Engineer: The target is purine phosphoribosyltransferase (GpT-2) from Sulfolobaceae.

Target sequence: MVEYHIPSWDEIEDAVFSIGEALVKSNYIPDVLIAVLTGGIIPAKLLSDLLDLKVIRYIDIKFYRSVGKTESKPVIRSVYTDSLEGKKVLVVDDVADTGETLEAVSNVITMFNPAKVMTAALYLKPWSKRIPDFYYKQIDKWIIFPWDKWDVVRENSNVPVDKKERFLNLYNQLLKIRK

Starting minibinder: DDDDARYQRYLIVAANLAVFIQLFKRDREDDEAADDAKAKADKEKLLSLQRKSVKALSDRDYDEFEELSKEAIEILEEYYGGDIEFLYELRDLR

In silico complex, binder last:
């Protein structure tokens, strides 16, 4: 049986507080938050509000595996930022699973000569090859974030999340419109 | 604003070049038995091109950035072939 971790919005707020407190204790107040699209958007905005961080920018990265190759390659599909030269940067995602995303983004950002690049994620999987500089908890369960619930329900309606009936009714109406 | 849009488009090019230059560095760490004088020269050239292109982009010197990027892409094409073909579509070269 698959075990789930389904953080409430209250737990998400606690996770963001934990990261914010660690940033302050480390004396690392970033000039720029780089949200890893799309899961990193919500954590980055919450941290921005909590610490009054004015600058949020983003990067959209996908990993592709060529036919006959075992190693996937990152492709940067979109980037939005100003010059990072001399800036303190914090890269923000929701979860560090394999660590490949945070590693690739950190390497790319470093090439633009920031003063420093650090990484944050709300959760860390124990098998991640790269540990974020800041994280709330290590979890070895499948995490269903509040912003991912319906993607998960569309693939497996047996997951134990609230409001499934209301969602499925809405989704069925949407499918009728699209077809 | 046309200048900001051009900066953002070229930032995507620069970011993907950084990905491939990092890959080039990693792939060549183990070259020992074969004489790779060309690969060593290309590595040094790519690192120089990267530093100059990031500076050019930071200065909004788009003509310089385009020339440096084209040169880097041509070197990388010799090693990665079609894997970098999308970079030709992103660069504003003719």
């Amino acid at each position: 049986m698959v075990e789930y971790h389904i953080p409430s919005w209250d737990e998400i707020e606690d996770a963001v507080f934990s990261i914010g407190e660690a940033l302050v204790k480390s004396n690392y107040i970033p000039d720029v938050l780089i949200a890893v699209l799309t899961g990193g958007i919500i954590p980055a905005k919450l941290l921005s509000d909590l610490l009054d961080l004015k600058v949020i920018r983003y990067i959209d990265i996908k990993f592709y595996r060529s036919v006959g190759k075992t190693e996937s390659k990152p492709v940067i599909r979109s980037v939005y930022t100003d010059s990072l030269e001399g800036k303190k940067v914090l890269v923000v995602d929701d979860v560090a699973d394999t660590g490949e995303t945070l590693e690739a983004v950190s390497n790319v950002i470093t090439m633009f000569n920031p003063a420093k690049v650090m990484t944050a994620a709300l959760y860390l999987k124990p098998w991640s090859k790269r540990i974020p500089d800041f994280y709330y908890k290590q979890i070895d369960k499948w995490i269903i974030f509040p912003w991912d619930k319906w993607d998960v329900v569309r693939e497996n309606s047996n997951v134990p999340v609230d409001k499934k009936e209301r969602f499925l009714n809405l989704y069925n109406q949407l499918l009728k419109i699209r077809k | 604003d046309d200048d900001d849009a051009r900066y953002q488009r070229y930032l995507i090019v620069a970011a993907n070049l950084a990905v491939f230059i990092q890959l080039f560095k990693r792939d060549r760490e183990d070259d020992e038995a074969a004489d790779d004088a060309k690969a060593k020269a290309d590595k040094e050239k790519l690192l120089s091109l990267q530093r100059k292109s990031v500076k050019a982009l930071s200065d909004r010197d788009y003509d310089e950035f385009e020339e440096l990027s084209k040169e880097a892409i041509e070197i990388l094409e010799e090693y990665y072939g079609g894997d970098i073909e999308f970079l030709y579509e992103l660069r504003d070269l003719r």

Analyst: Every structure here, and every gain, loss or tie, is computed rather than measured.

Engineer: The first trial makes Y7D and L23F in the binder's first helix. Tyr7 grazes target Thr81, Asp82 and Ser83, and Leu23 grazes target Lys73. Does the pair help or hurt?

Analyst: Neither, by prediction, so the starting design remains the template, our best so far. Asp7 makes no lasting contact, while Phe23 rests on target Pro74. The binder shifts, and its Gln8 trades a backbone hydrogen bond at target Thr81 for one at Val79. Gains and losses may cancel.

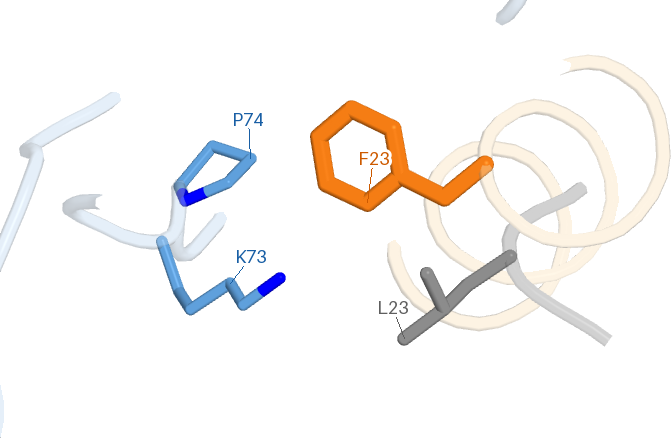
L23F beside target Lys73 and Pro74, with the old side chain gray, the new one orange and target residues blue. The close-ups each come from a single predicted structure, whose polar contacts are dashed; the text follows the consensus of the predictions, so the two can differ.

Engineer: Binder Ala15 lies against target Ile76, and binder Arg26 forms a salt bridge with target Glu71. Say whether A15K with R26K hurts or helps binding.

Analyst: It hurts badly in the prediction, and both are dropped. No reliable bound arrangement emerges. R26K keeps its charge, so the likelier culprit is a long, charged lysine forced against hydrophobic surface at 15, though neither substitution is isolated.

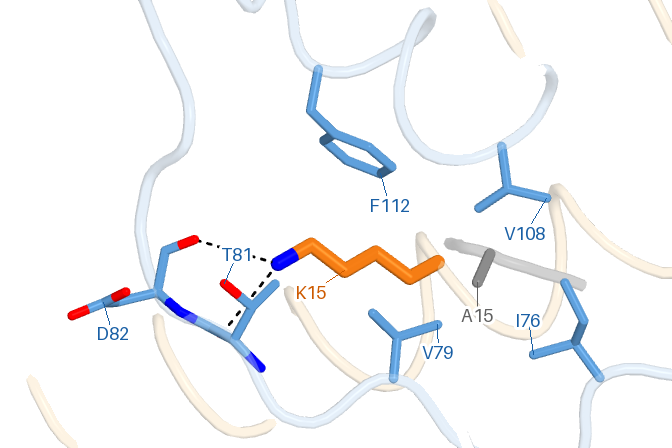
A15K with target Ile76, Val79, Val108 and Phe112.

Engineer: What would you expect from I12V and A18V? Binder Ile12 contacts Ser78 and Val79 on a target strand, and binder Ala18 meets Met111 on a target helix.

Analyst: Expect stronger binding, probably, and this becomes the template. Val12 lies on target Arg77 and Ser78, and Val18 reaches Asn107 as well as Met111. Binder Ala14 and Val54 also gain Met111 and Ala15 gains Val108, while contacts with target Tyr80 and Thr81 go. Together the valines seem to seat the binder more snugly against the target helix.

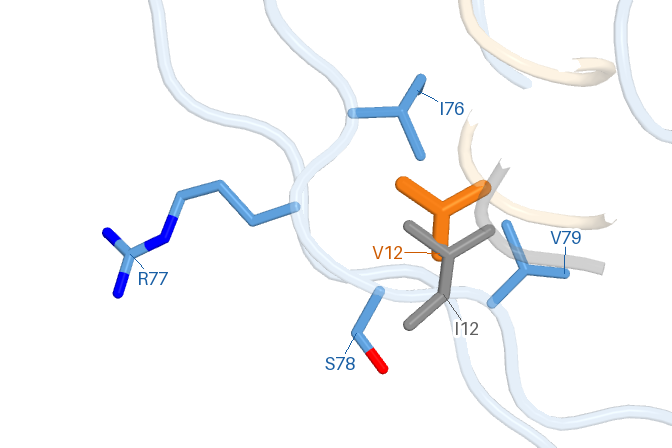
I12V along target Ile76, Arg77, Ser78 and Val79.

Engineer: Binder Val19 nestles against target Pro74 and Ile76. Does V19W help or hurt?

Analyst: It is predicted to hurt severely, so valine stays. Trp19 touches target Pro74 and Ala104 but loses Ile76. Binder Gln8 regains its original contacts, but Ala14 parts from target Met111, and Val18 and Gln22 from Asn107. The large ring probably levers the binder off the target helix.

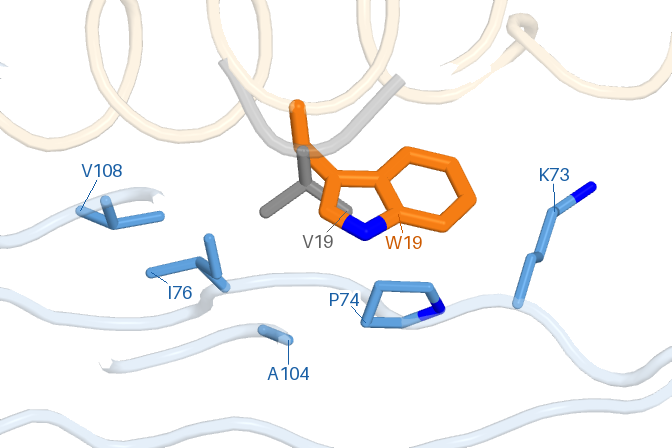
V19W among target Pro74, Ile76, Ala104 and Val108.

Engineer: Binder Ala15 now touches target Ile76 and Val108, and Phe86, in the binder's fourth helix, covers target Val75. Say whether A15V with F86Y hurts or helps.

Analyst: It hurts greatly in the model, and the template stands. Tyr86 keeps Val75, and Val15 adds target Val79, Met111 and Phe112. Yet binder Ala14 loses Met111 and Val18 loses Asn107. A branched side chain at 15 may prop the surfaces apart despite touching more, although the tyrosine could share the blame.

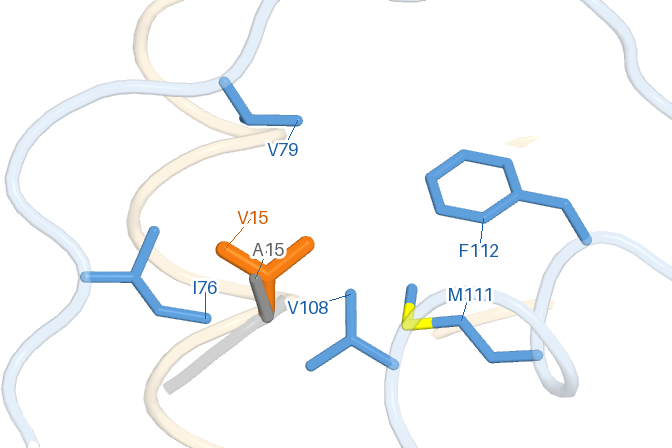
A15V among target Ile76, Val79, Val108, Met111 and Phe112.

Engineer: What would you expect from A5R and Q22A? Binder Ala5 has no stable target contact, and binder Gln22 leans on target Asn107.

Analyst: Expect tighter binding, probably, and both enter the template. Arg5 makes no stable contact either, and Ala22 only brushes Asn107, so the contacts don't explain the gain. Alanine favors helices and arginine suits exposed surface, but neither can be credited alone.

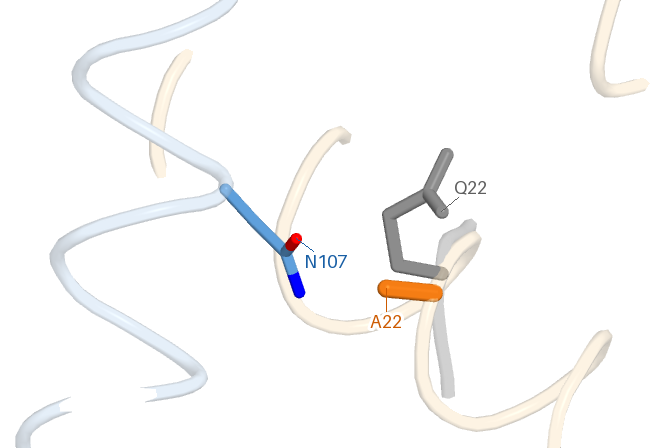
Q22A beside target Asn107.

Engineer: Binder Phe20 only skims target Lys73 and Pro74. Does F20Y help or hurt?

Analyst: It helps, by prediction, and is carried forward. Tyr20 lies against target Pro74 and hydrogen bonds to its backbone, while binder Val19 gains target Ala104. The added hydroxyl likely anchors the ring by satisfying an exposed polar group on the strand.

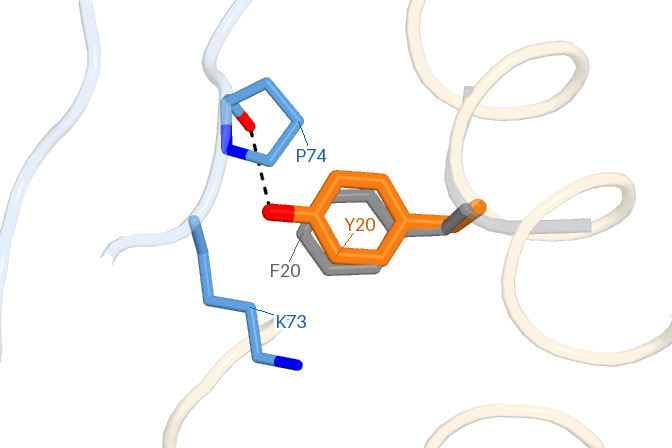
F20Y beside target Lys73 and Pro74.

Engineer: Binder Asn16 sits against target Ile76 and hydrogen bonds to its backbone. Say whether N16A hurts or helps.

Analyst: It hurts sharply in the prediction, so asparagine stays. Ala16 hardly reaches Ile76, and a new contact there from binder Val12 does not compensate. A methyl group cannot replace the amide's hydrogen bond, which probably helps fix the helix along the strand.

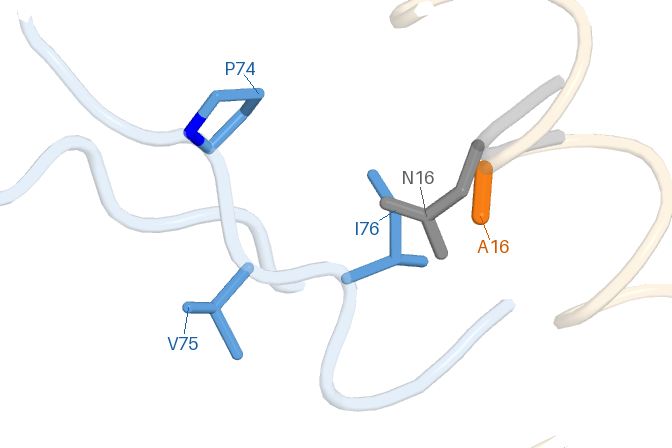
N16A facing target Pro74, Val75 and Ile76.

Engineer: Binder Val19 now touches target Pro74, Ile76 and Ala104. What would you expect from V19K?

Analyst: Expect much weaker binding, and the template is unchanged. The model finds no convincing way to dock this variant. Lysine would bring a charge and a long chain into a nonpolar hollow. Taken with the tryptophan result, this suggests the site suits a compact hydrophobic residue.

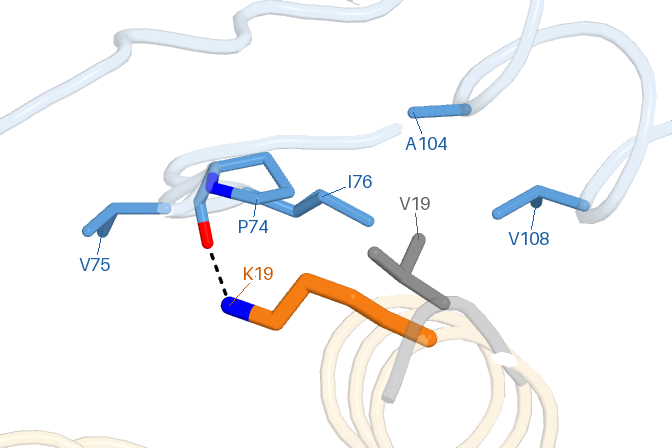
V19K among target Pro74, Ile76, Ala104 and Val108.

Engineer: Val54, in the binder's second helix, contacts target Met111, while binder Ile84 has no steady partner on the target. Does V54L with I84V help or hurt?

Analyst: Neither, as modelled, and neither is kept. Leu54 still meets Met111, and Val84 still has no partner. These conservative swaps apparently preserve the same hydrophobic contact without adding anything.

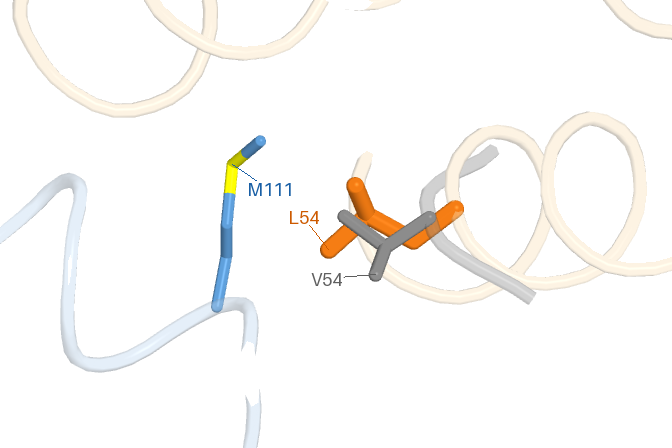
V54L beside target Met111.

Engineer: Binder Ala14 touches target Met111, and binder Ala39, in the second helix, makes no lasting target contact. Say whether A14L with A39V hurts or helps.

Analyst: Neither, according to the prediction, so the template holds. Leu14 touches the same methionine, and Val39 stays out of the interface. There seems to be room at 14, but the extra bulk finds no new partner.

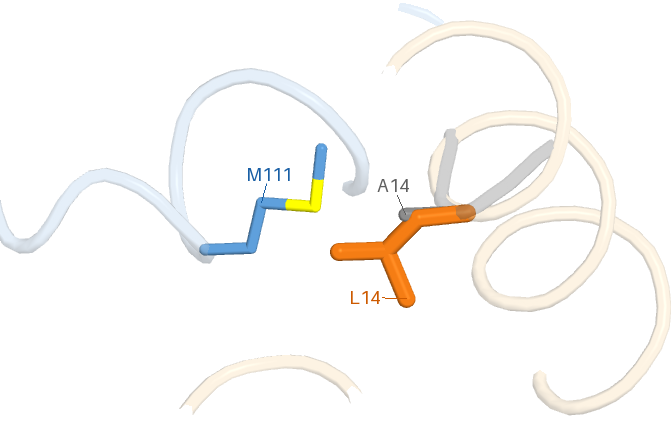
A14L beside target Met111.

Engineer: What would you expect from A39V alone, at that same noncontacting binder alanine?

Analyst: Expect roughly unchanged binding, and it is not adopted. Val39 again has no steady target contact. This suggests that A14L is also about neutral, and that the previous trial hides no large opposing effects.

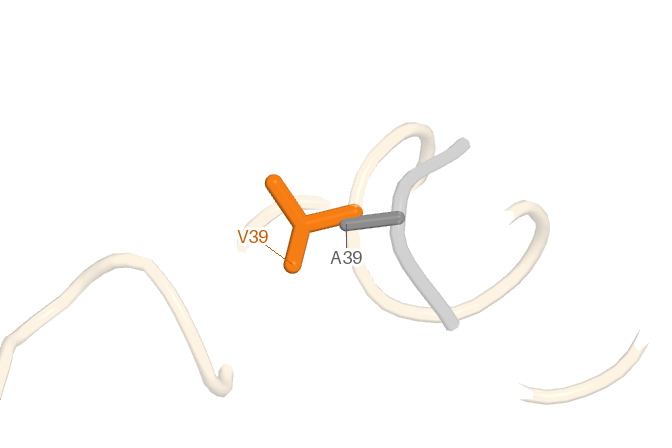
A39V, with no target residue close enough to be drawn.

Engineer: Binder Val12 rests on target Arg77 and Ser78, and binder Asp83 forms a salt bridge with Lys69 in a target loop. Does V12T with D83N help or hurt?

Analyst: It is predicted to hurt, and both are set aside. Thr12 only skims the target strand from Ile76 to Val79. Asn83, being uncharged, loses the salt bridge and just grazes target Ser66. Looser packing, the lost charge pair or both could account for the drop.

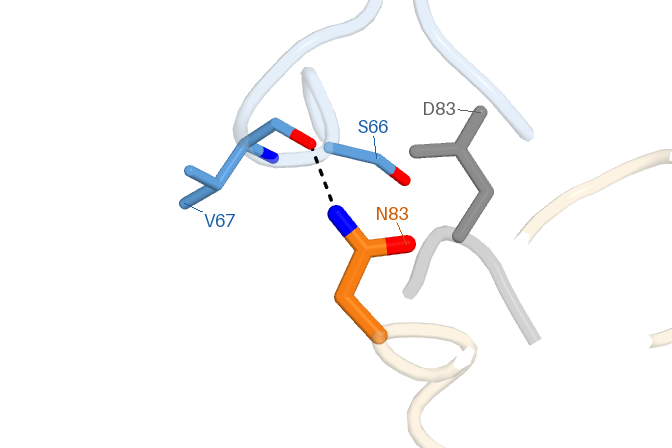
D83N near target Ser66 and Val67, with the old binder laid onto the new pose.

Engineer: Binder Ala22 brushes target Asn107, and binder Phe86 covers target Val75. Say whether A22D with F86H hurts or helps.

Analyst: It hurts heavily in the model, so the template stays. Asp22 contacts and hydrogen bonds to Asn107, but brings its negative charge close to target Glu103. His86 still meets Val75, with a smaller, more polar ring. Repulsion or poorer hydrophobic cover may outweigh the new bond, and this trial cannot separate them.

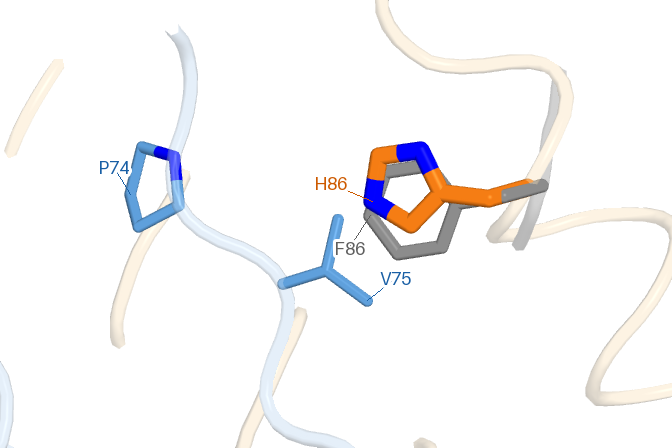
F86H beside target Pro74 and Val75.

Engineer: What would you expect from A15M and V19A? Binder Ala15 touches target Ile76 and Val108, and binder Val19 touches Pro74, Ile76 and Ala104.

Analyst: Expect weaker binding, likely, and neither is retained. Met15 reaches target Val79, Val108 and Phe112 but leaves Ile76, while Ala19 makes only glancing contacts. The binder shifts, gaining contacts around target Val79 to Thr81, but its Val18, Leu23 and Val54 lose Asn107, Pro74 and Met111 respectively. Added bulk at 15 and a gap at 19 may tip the helix out of place.

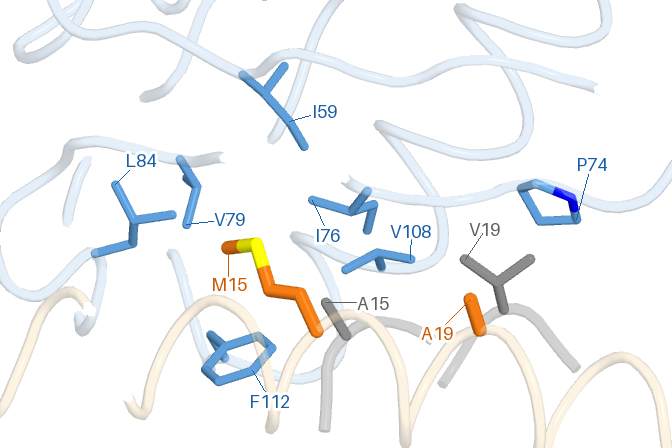
A15M and V19A among target Pro74, Ile76, Val79, Val108 and Phe112.

Engineer: Which design comes out best overall?

Analyst: The template carrying A5R, I12V, A18V, F20Y and Q22A. It is predicted to bind far better than the starting design, with a confidently modelled interface.

Final sequence: DDDDRRYQRYLVVAANLVVYIALFKRDREDDEAADDAKAKADKEKLLSLQRKSVKALSDRDYDEFEELSKEAIEILEEYYGGDIEFLYELRDLR

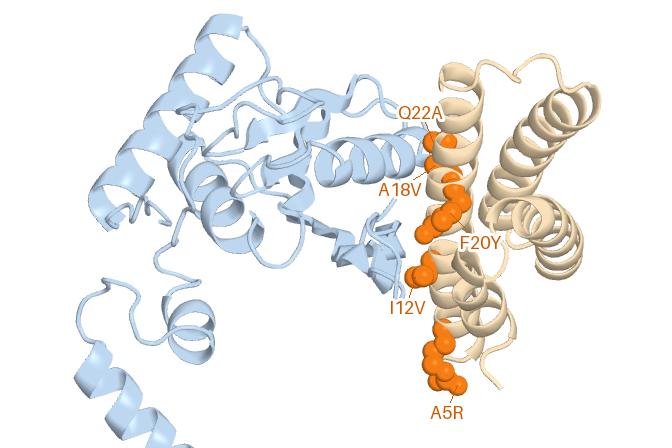
The whole final complex, with the target pale blue, the binder pale orange and side chains that differ from the start as orange spheres.

Engineer: What does this target want from a binder?

Analyst: The predictions favor a helix lying along the target's strand from Pro74 to Val79 and its helix from Ala104 to Phe112. Binder Leu11, Val12, Ala15, Val18, Val19 and Leu23 supply the nonpolar face, with alanine preferred at 15 and valine at 19. Two hydrogen bonds hold the strand's backbone, from binder Asn16 to target Ile76 and from binder Tyr20 to target Pro74. Binder positions 14 and 54 cover target Met111 and tolerate leucine. From the fourth helix, binder Phe86 covers target Val75 and Asp83 pairs with target Lys69.

The clearest things to avoid in the binder are great bulk or a positive charge at 19 and loss of the amide at 16. On the less certain evidence of paired substitutions, the predictions also disfavor anything larger than alanine at 15, a polar residue at 12, an acid at 22 near target Glu103, loss of the charge at 83, and a more polar ring at 86.